The target is a bacterial transcriptional regulator of the HxlR family.

Target sequence: MKTFLHEGICPIRDILSRLGDKWSLLVLTTLYSNGTMRFNDIQRSLGDISQRMLTVTLRSLEADGLVHREVYPEVPPRVEYRLTDSGGI

Starting nanobody, numbered sequentially along its chain: QVQLQESGGGLVQPGGSLRLSCAASGSLGSFIDMGWYRQDPGKGRELVALIIDGDFIRYAGSVKGRFTISRDNAKNTVYLEMSSLKPEDTAVYYCNADRFDSDGDEDVFWGQGTQVTVSS

Computed backbone of the complex, before any changes:
Amino acid sequence: MKTFLHEGICPIRDILSRLGDKWSLLVLTTLYSNGTMRFNDIQRSLGDISQRMLTVTLRSLEADGLVHREVYPEVPPRVEYRLTDSGGI
Amino acid sequence: QVQLQESGGGLVQPGGSLRLSCAASGSLGSFIDMGWYRQDPGKGRELVALIIDGDFIRYAGSVKGRFTISRDNAKNTVYLEMSSLKPEDTAVYYCNADRFDSDGDEDVFWGQGTQVTVSS
């Protein structure tokens, strides 16, 4: 977590909002513990999350800059998720 | 085979507006999410805006309040309305669509890109 002067009040509120979200916290901790993972690996690790909820969670974390989604230009494409520097806490 | 075609890019002055369109060759209902990424030369693609499952919308912080994503299922088209454009919005904008394959892995589709240039 960056210092207060660099983060401001809005970033702190955003972090607290995400910490209150069960699935966001669980995804972040899973990626922290396991490193880079594919969608199915994350879903199996969490157990009872639906495909829809995991999609919403991962893409929200990507939009917030906490998770990086890498699409490798293979055929078919390989998609992997990892924490950004900001998501590493 | 899914095809995505972007249009609506161009040159615009700072403070101006553009509307990007992305026409899909098939039904939008087959995708888990659709949206827009953008890319500067030599860098990776950055998420701009996303519609998840047809009704959950997410924006990158840098565009929130200025860009609006929407979809028209009858036209199989996704839109990005961009307003209050800044020079840092200059990029190639890519339409993106994802769905899950039979193994539960992601299938990812990209358009060819449309250039947006914001210069004074």

All the structures and binding effects we will look at are computed, and none has been tested by experiment.

## Design 1: p.Leu50Phe

We begin in the binder's CDR2, where Leu50 rests against target Arg59. With p.Leu50Phe, predicted binding is stronger, and this design becomes the current lead. Phe50 keeps the same partner, while binder Ile52 gains contact with target Thr55 and binder Asp53 loses its packing against target Arg52. A flat aromatic ring may cover the long arginine side chain better than leucine does.

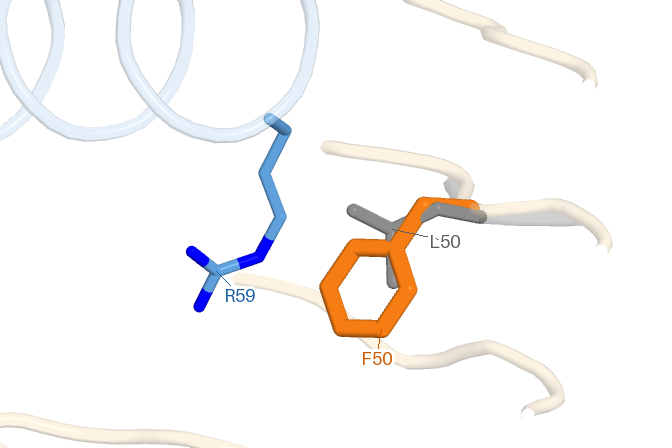
Binder p.Leu50Phe beside target Arg59, with the old side chain in gray, the new one in orange and the target in blue. In every panel, a dashed line is a polar contact in that particular model; the text goes by what most predictions agree on, which may be fewer bonds.

## Design 2: p.Arg58Gln

Further along CDR2, p.Arg58Gln replaces an arginine that only grazes target Ser60 and Ala63. The substitution is predicted to be neutral, so we keep Arg58. Glutamine brushes the same residues just as lightly, which suggests that the positive charge contributes little in this setting.

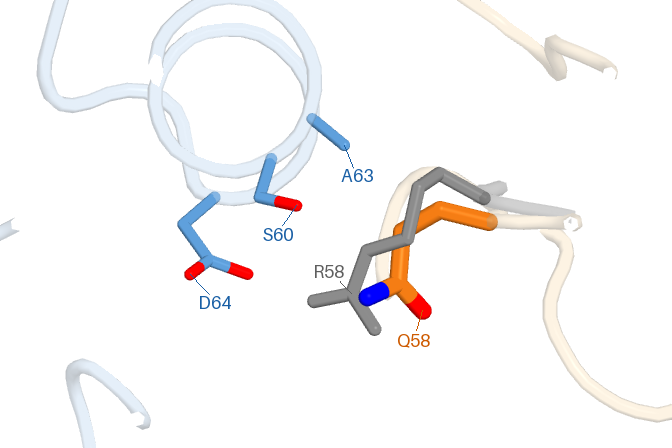
Binder p.Arg58Gln with target Ser60, Ala63 and Asp64.

## Design 3: p.Phe100Gln

Now to CDR3, where binder Phe100 lies against target Phe39 and Gln51. Here p.Phe100Gln exchanges the ring for a polar amide. The result is a poorer predicted binder, and we set it aside. Glutamine still reaches both partners, but it is probably a worse match for the nonpolar ring of target Phe39.

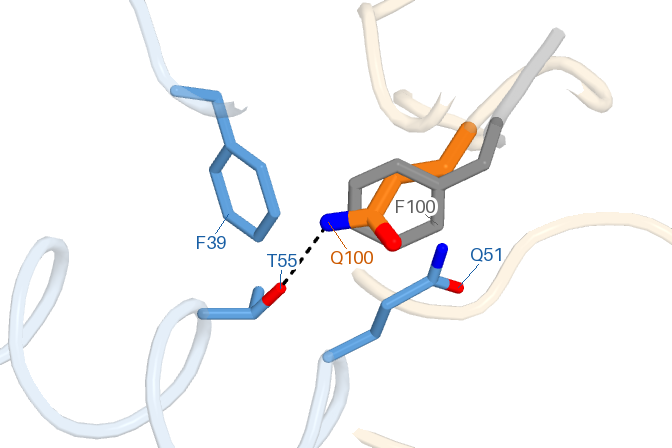
Binder p.Phe100Gln with target Phe39, Gln51 and Thr55.

## Design 4: p.Asn96Gly

At the base of CDR3, binder Asn96 makes only marginal contact with target Arg69, and p.Asn96Gly removes its side chain. Predicted binding is weaker, so Asn96 stays. Glycine has no lasting contact with the target, and binder Tyr37 loses both its hydrogen bond and its packing with target Glu62. The asparagine may therefore help hold its neighbors in position.

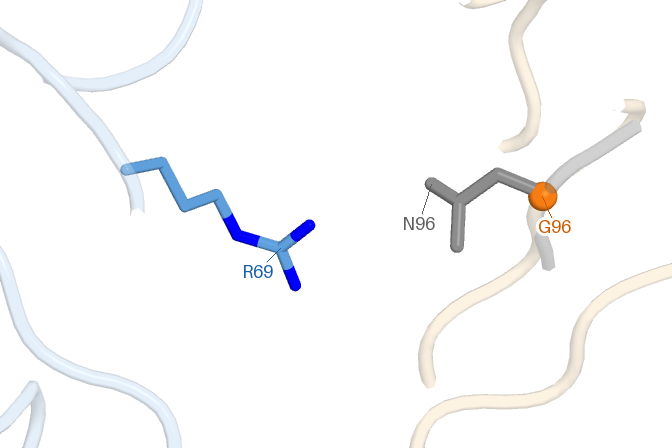
Binder p.Asn96Gly with target Arg69.

## Design 5: p.Phe100Leu

We return to the CDR3 ring that meets target Phe39 and Gln51, this time with p.Phe100Leu, which keeps the side chain hydrophobic. This is predicted to be deleterious, and the current lead stands. Leucine touches both residues, as glutamine did. Since neither matches phenylalanine, the site seems to favor the size or aromatic face of the ring.

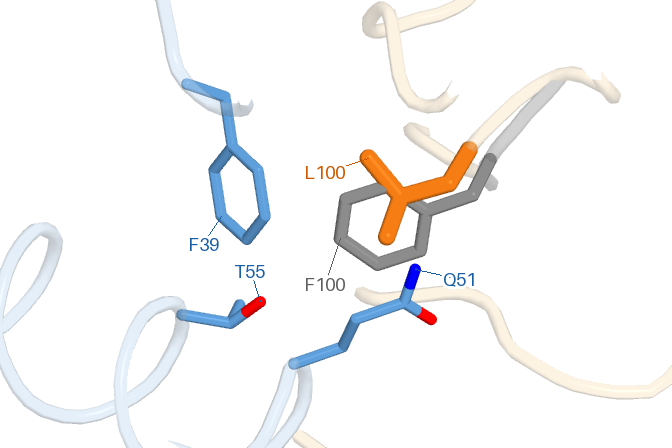
Binder p.Phe100Leu with target Phe39, Gln51 and Thr55.

## Design 6: p.Asp103Asn

Binder Asp103, in CDR3, is just within reach of target Asn40. With p.Asp103Asn, we remove its charge and roughly preserve its shape. Predicted binding is essentially unchanged, and we retain the aspartate. Asn103 does form a backbone-mediated hydrogen bond with target Asn40, so an added bond in a model need not bring a net gain.

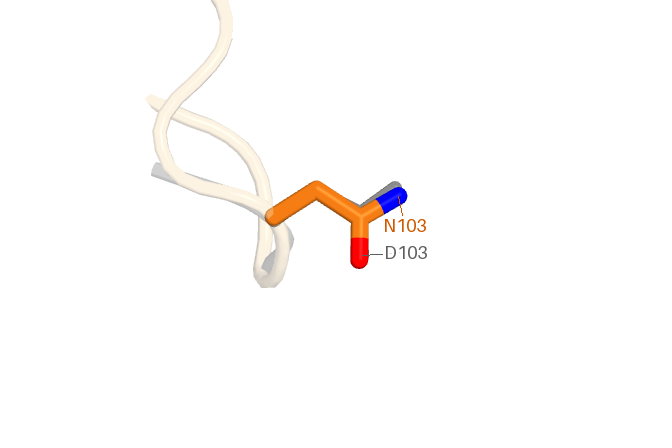
Binder p.Asp103Asn, with no target residue near enough to show.

## Design 7: p.Tyr59Asp

At the end of CDR2, binder Tyr59 skims target Ala63, and p.Tyr59Asp puts a short acid in its place. This design is a better predicted binder and takes over as the current lead.

Asp59 itself hardly meets target Ala63, and the new contacts come from its neighbors. Binder Arg58 forms a salt bridge with target Asp64, binder Ala60 settles against target Ala63, and the backbone of binder Gly61 hydrogen-bonds to the backbone of that same target alanine. The substitution plausibly lets this whole stretch sit closer to the target helix.

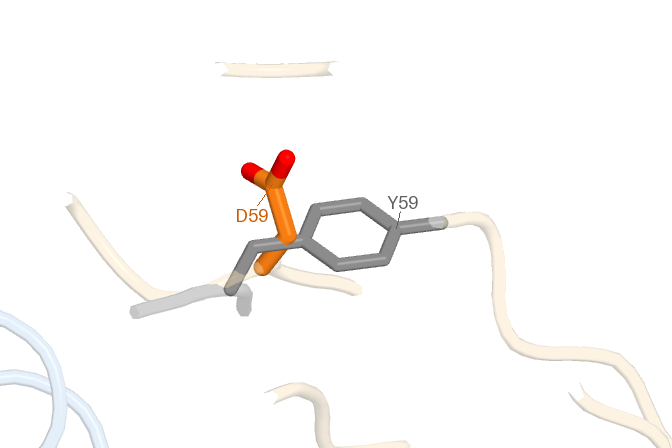
Binder p.Tyr59Asp, with no target residue within drawing distance.

## Design 8: p.Gly54Asp

Next, p.Gly54Asp adds an acid to CDR2 at a glycine with no persistent target contact. The predicted effect is neutral, and we leave Gly54 in place. The aspartate finds no regular partner either, probably because this position lies outside the contact surface.

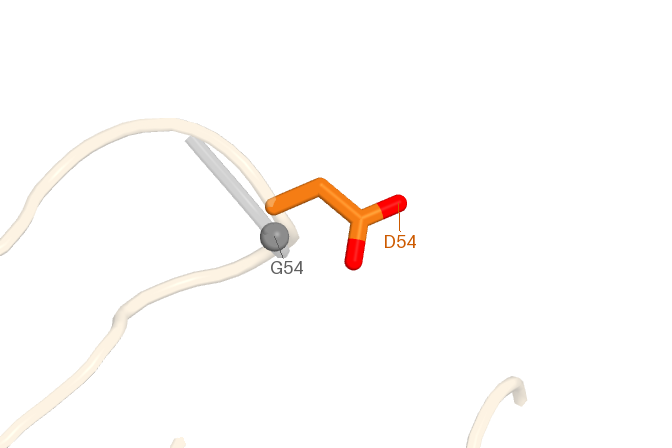
Binder p.Gly54Asp, with no target residue close enough to appear.

## Design 9: p.Val108Tyr

Binder Val108, late in CDR3, sits against Val71 on a target strand. Introducing a large aromatic side chain with p.Val108Tyr makes predicted binding far weaker, so we keep valine.

Tyr108 contacts target Arg69 as well as Val71, and binder Ile32 picks up target Arg52. However, hydrogen bonds disappear between binder Asn96 and target Arg69, and between binder Gly61 and target Ala63. The bulky ring may crowd this site and shift the binder enough to disturb distant contacts.

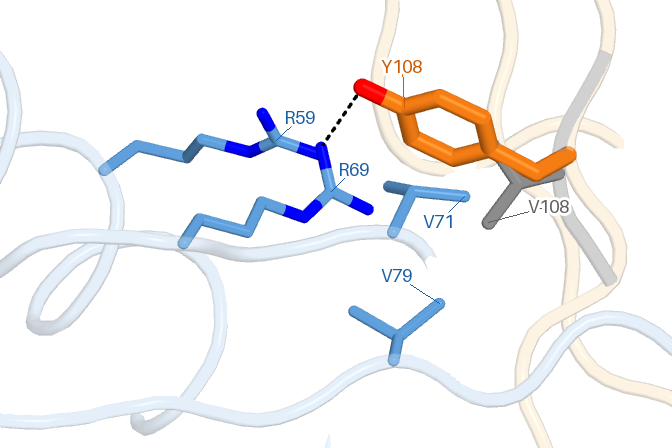
Binder p.Val108Tyr with target Arg59, Arg69, Val71 and Val79.

## Design 10: p.Gly104Tyr

In the middle of CDR3, p.Gly104Tyr replaces a glycine whose backbone hydrogen-bonds to target Asn40. We get a poorer predicted binder and do not carry it forward.

Tyr104 leans on target Pro76 instead, and binder positions 103 and 104 both lose their backbone bonds to target Asn40. Also gone are the bond from binder Asn96 to target Arg69 and the packing of binder Ile52 against target Arg59. Glycine likely permits a loop shape that tyrosine cannot easily adopt.

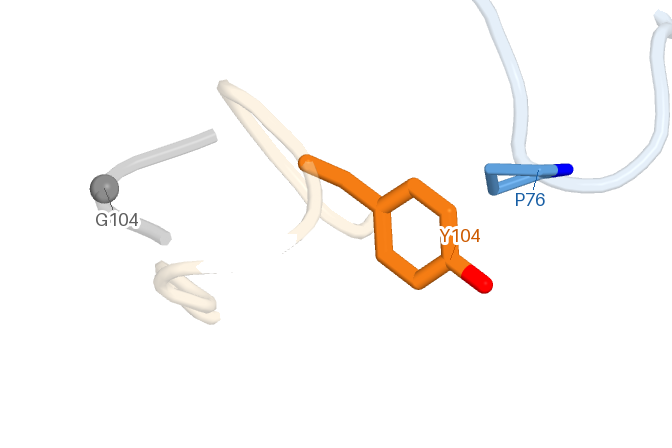
Binder p.Gly104Tyr with target Pro76, the old binder superimposed on the new pose.

## Design 11: p.Val108Leu

Back at the CDR3 valine facing target Val71, p.Val108Leu lengthens the side chain by one carbon. The substitution is predicted to be deleterious, and Val108 remains. Leucine keeps the same partner, so the contacts do not explain the difference. Taken with tyrosine, it suggests that this site prefers a compact side chain.

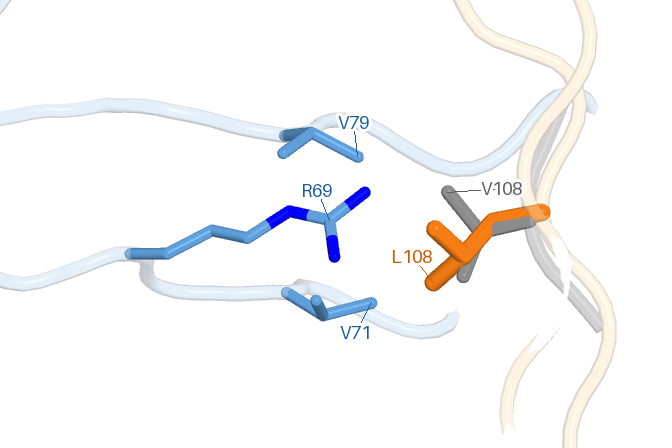
Binder p.Val108Leu with target Arg69, Val71 and Val79.

## Design 12: p.Asp33Ala

In CDR1, binder Asp33 presses against target Thr55 and Arg59 and forms a salt bridge with that arginine. Trimming it to a methyl group gives p.Asp33Ala. Predicted binding is stronger, and we adopt this as the current lead.

Ala33 has only faint contact with those residues. Binder Ile32 now meets target Arg52, and binder Leu47 meets target Arg59. Meanwhile, binder Ile52 lets go of target Thr55 and Arg59, and binder Asn96 loses its hydrogen bond to target Arg69.

These mixed changes offer no clear explanation. One possibility is that stripping water from the aspartate costs more than its salt bridge repays, especially as binder Asp98 can also pair with target Arg59.

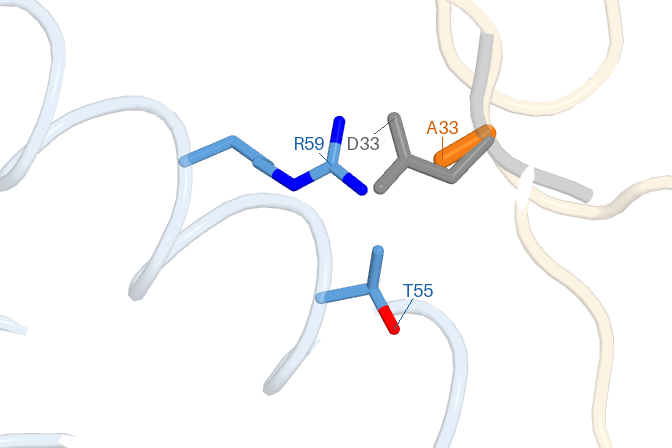
Binder p.Asp33Ala with target Thr55 and Arg59.

## Design 13: p.Phe50Tyr

In the current lead, Phe50 of CDR2 spans target Arg59, Ser60 and Ala63, and p.Phe50Tyr adds a hydroxyl to its ring. This is a far poorer predicted binder, so phenylalanine stays.

Tyr50 retains only target Arg59. Binder Ala60 and Gly61 lose their hold on target Ala63, and binder Leu47 leaves target Arg59. New packing by binder Ile52 on target Thr55 and Arg59, and by binder Arg58 on target Ser60, does not compensate. There may be no room for a polar tip where the ring meets the helix.

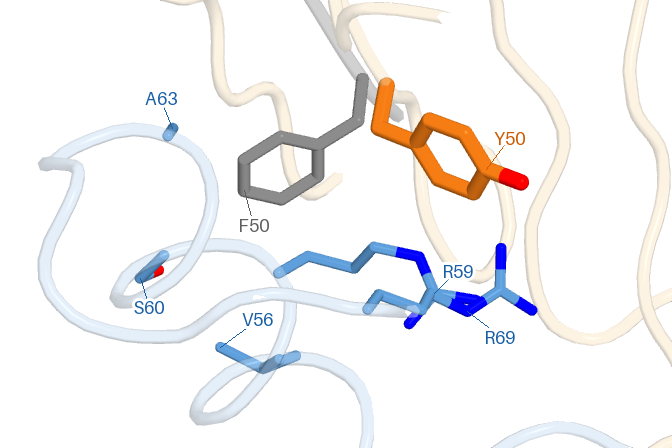
Binder p.Phe50Tyr with target Val56, Arg59, Ser60, Ala63 and Arg69.

## Design 14: p.Asp53Ser

Binder Asp53, in CDR2, lies along target Arg52 and forms a salt bridge with it. With p.Asp53Ser, predicted binding is about the same, and the current lead is unchanged. Ser53 engages the arginine through a backbone-mediated hydrogen bond instead. That bond, along with the nearby charge of binder Asp55, may make up for the missing acid.

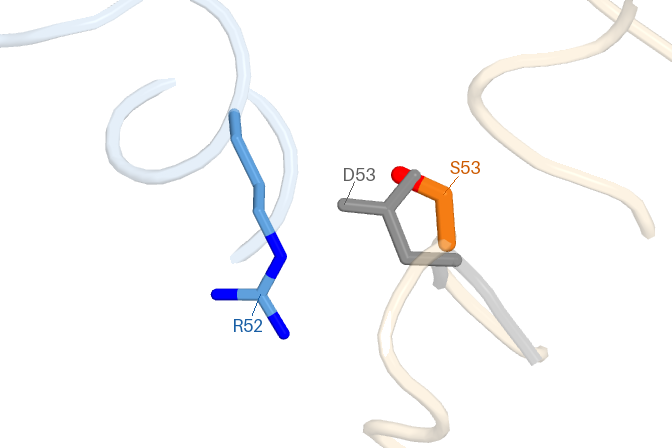
Binder p.Asp53Ser with target Arg52.

## Design 15: p.Phe50Leu

Now p.Phe50Leu restores the original CDR2 residue, removing the ring that covers target Arg59, Ser60 and Ala63. The reversal is predicted to be deleterious, and we keep Phe50.

Leucine reaches only target Arg59. Binder Tyr37 gains a hydrogen bond to that arginine, and binder Ile52 regains target Thr55 and Arg59, but binder Ile32, Leu47 and Ala60 each lose packing. Phenylalanine seems to fill a space that leucine underfills and tyrosine overfills.

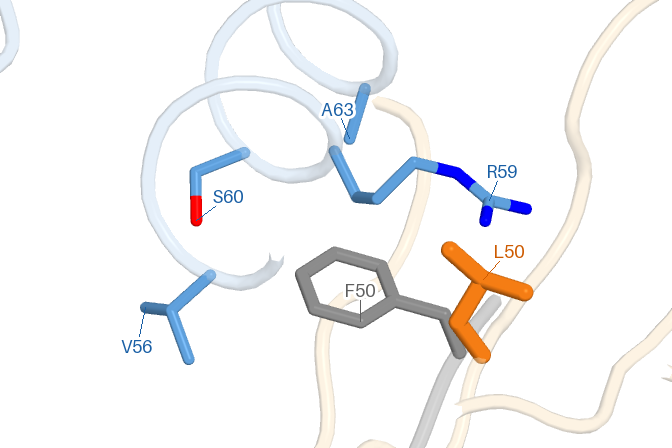
Binder p.Phe50Leu with target Val56, Arg59, Ser60 and Ala63.

## Design 16: p.Asp103Gly

Binder Asp103 has no stable target contact in the current lead, and p.Asp103Gly removes this CDR3 side chain. The change is predicted to be neutral and is not kept. Gly103 lightly brushes target Asn40, while binder Leu47 loses its packing against target Arg59. As with asparagine, the side chain here appears to matter little.

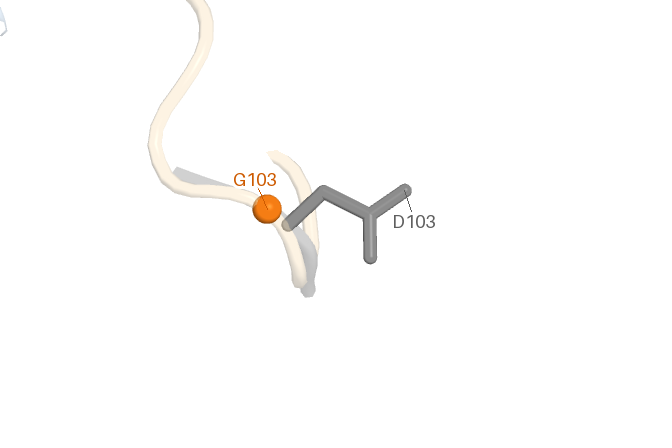
Binder p.Asp103Gly, with no target residue near enough to draw.

## What the predictions favor

The best design overall is design 12, carrying p.Asp33Ala/p.Leu50Phe/p.Tyr59Asp. It is a far better predicted binder than the starting nanobody, although confidence in its modeled interface is moderate.

Its sequence is: QVQLQESGGGLVQPGGSLRLSCAASGSLGSFIAMGWYRQDPGKGRELVAFIIDGDFIRDAGSVKGRFTISRDNAKNTVYLEMSSLKPEDTAVYYCNADRFDSDGDEDVFWGQGTQVTVSS

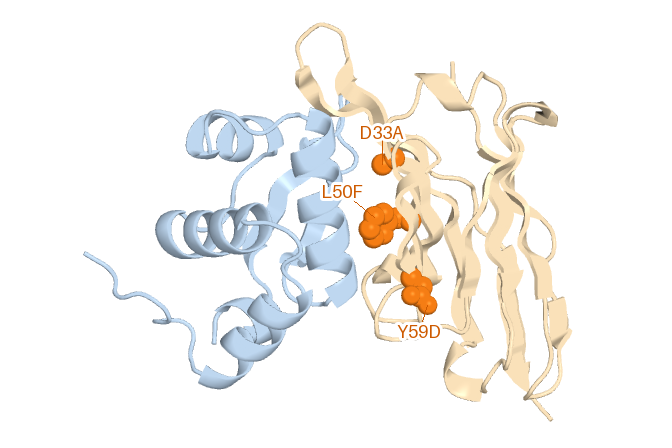
The whole final complex, with the target in pale blue, the binder in pale orange and the side chains that differ from the start as orange spheres.

So what does this target want from a binder? Along the target helix from Arg52 to Asp64, the predictions favor nonpolar packing flanked by charge pairs. Binder Phe50 and Leu47 cover target Arg59 and Ala63, binder Ile52 and Phe56 meet target Val56, and binder Tyr37 hydrogen-bonds to target Glu62. At the ends, binder Asp53 and Asp55 pair with target Arg52, and binder Arg58 with target Asp64. Alanine is preferred to aspartate at binder position 33, and aspartate to tyrosine at binder position 59, perhaps through their effects on neighbors.

In CDR3, the predictions favor aromatic Phe100 against target Phe39, glycine at 104 beside target Asn40, compact Val108 against target Val71, and keeping Asn96. Binder Asp98 pairs with target Arg59 and Arg69, and binder Glu106 engages target Arg69 and Tyr81, though neither acid is varied here. Binder positions 53, 54 and 103 tolerate the substitutions tried, and glutamine is tolerated at 58 before that position's salt bridge forms.

For stronger predicted binding, avoid removing the binder's ring at 100 or its side chain at 96, and avoid leucine at 50 or added bulk at 104 and 108. Above all, avoid tyrosine at binder positions 50 and 108, where the predicted losses are largest.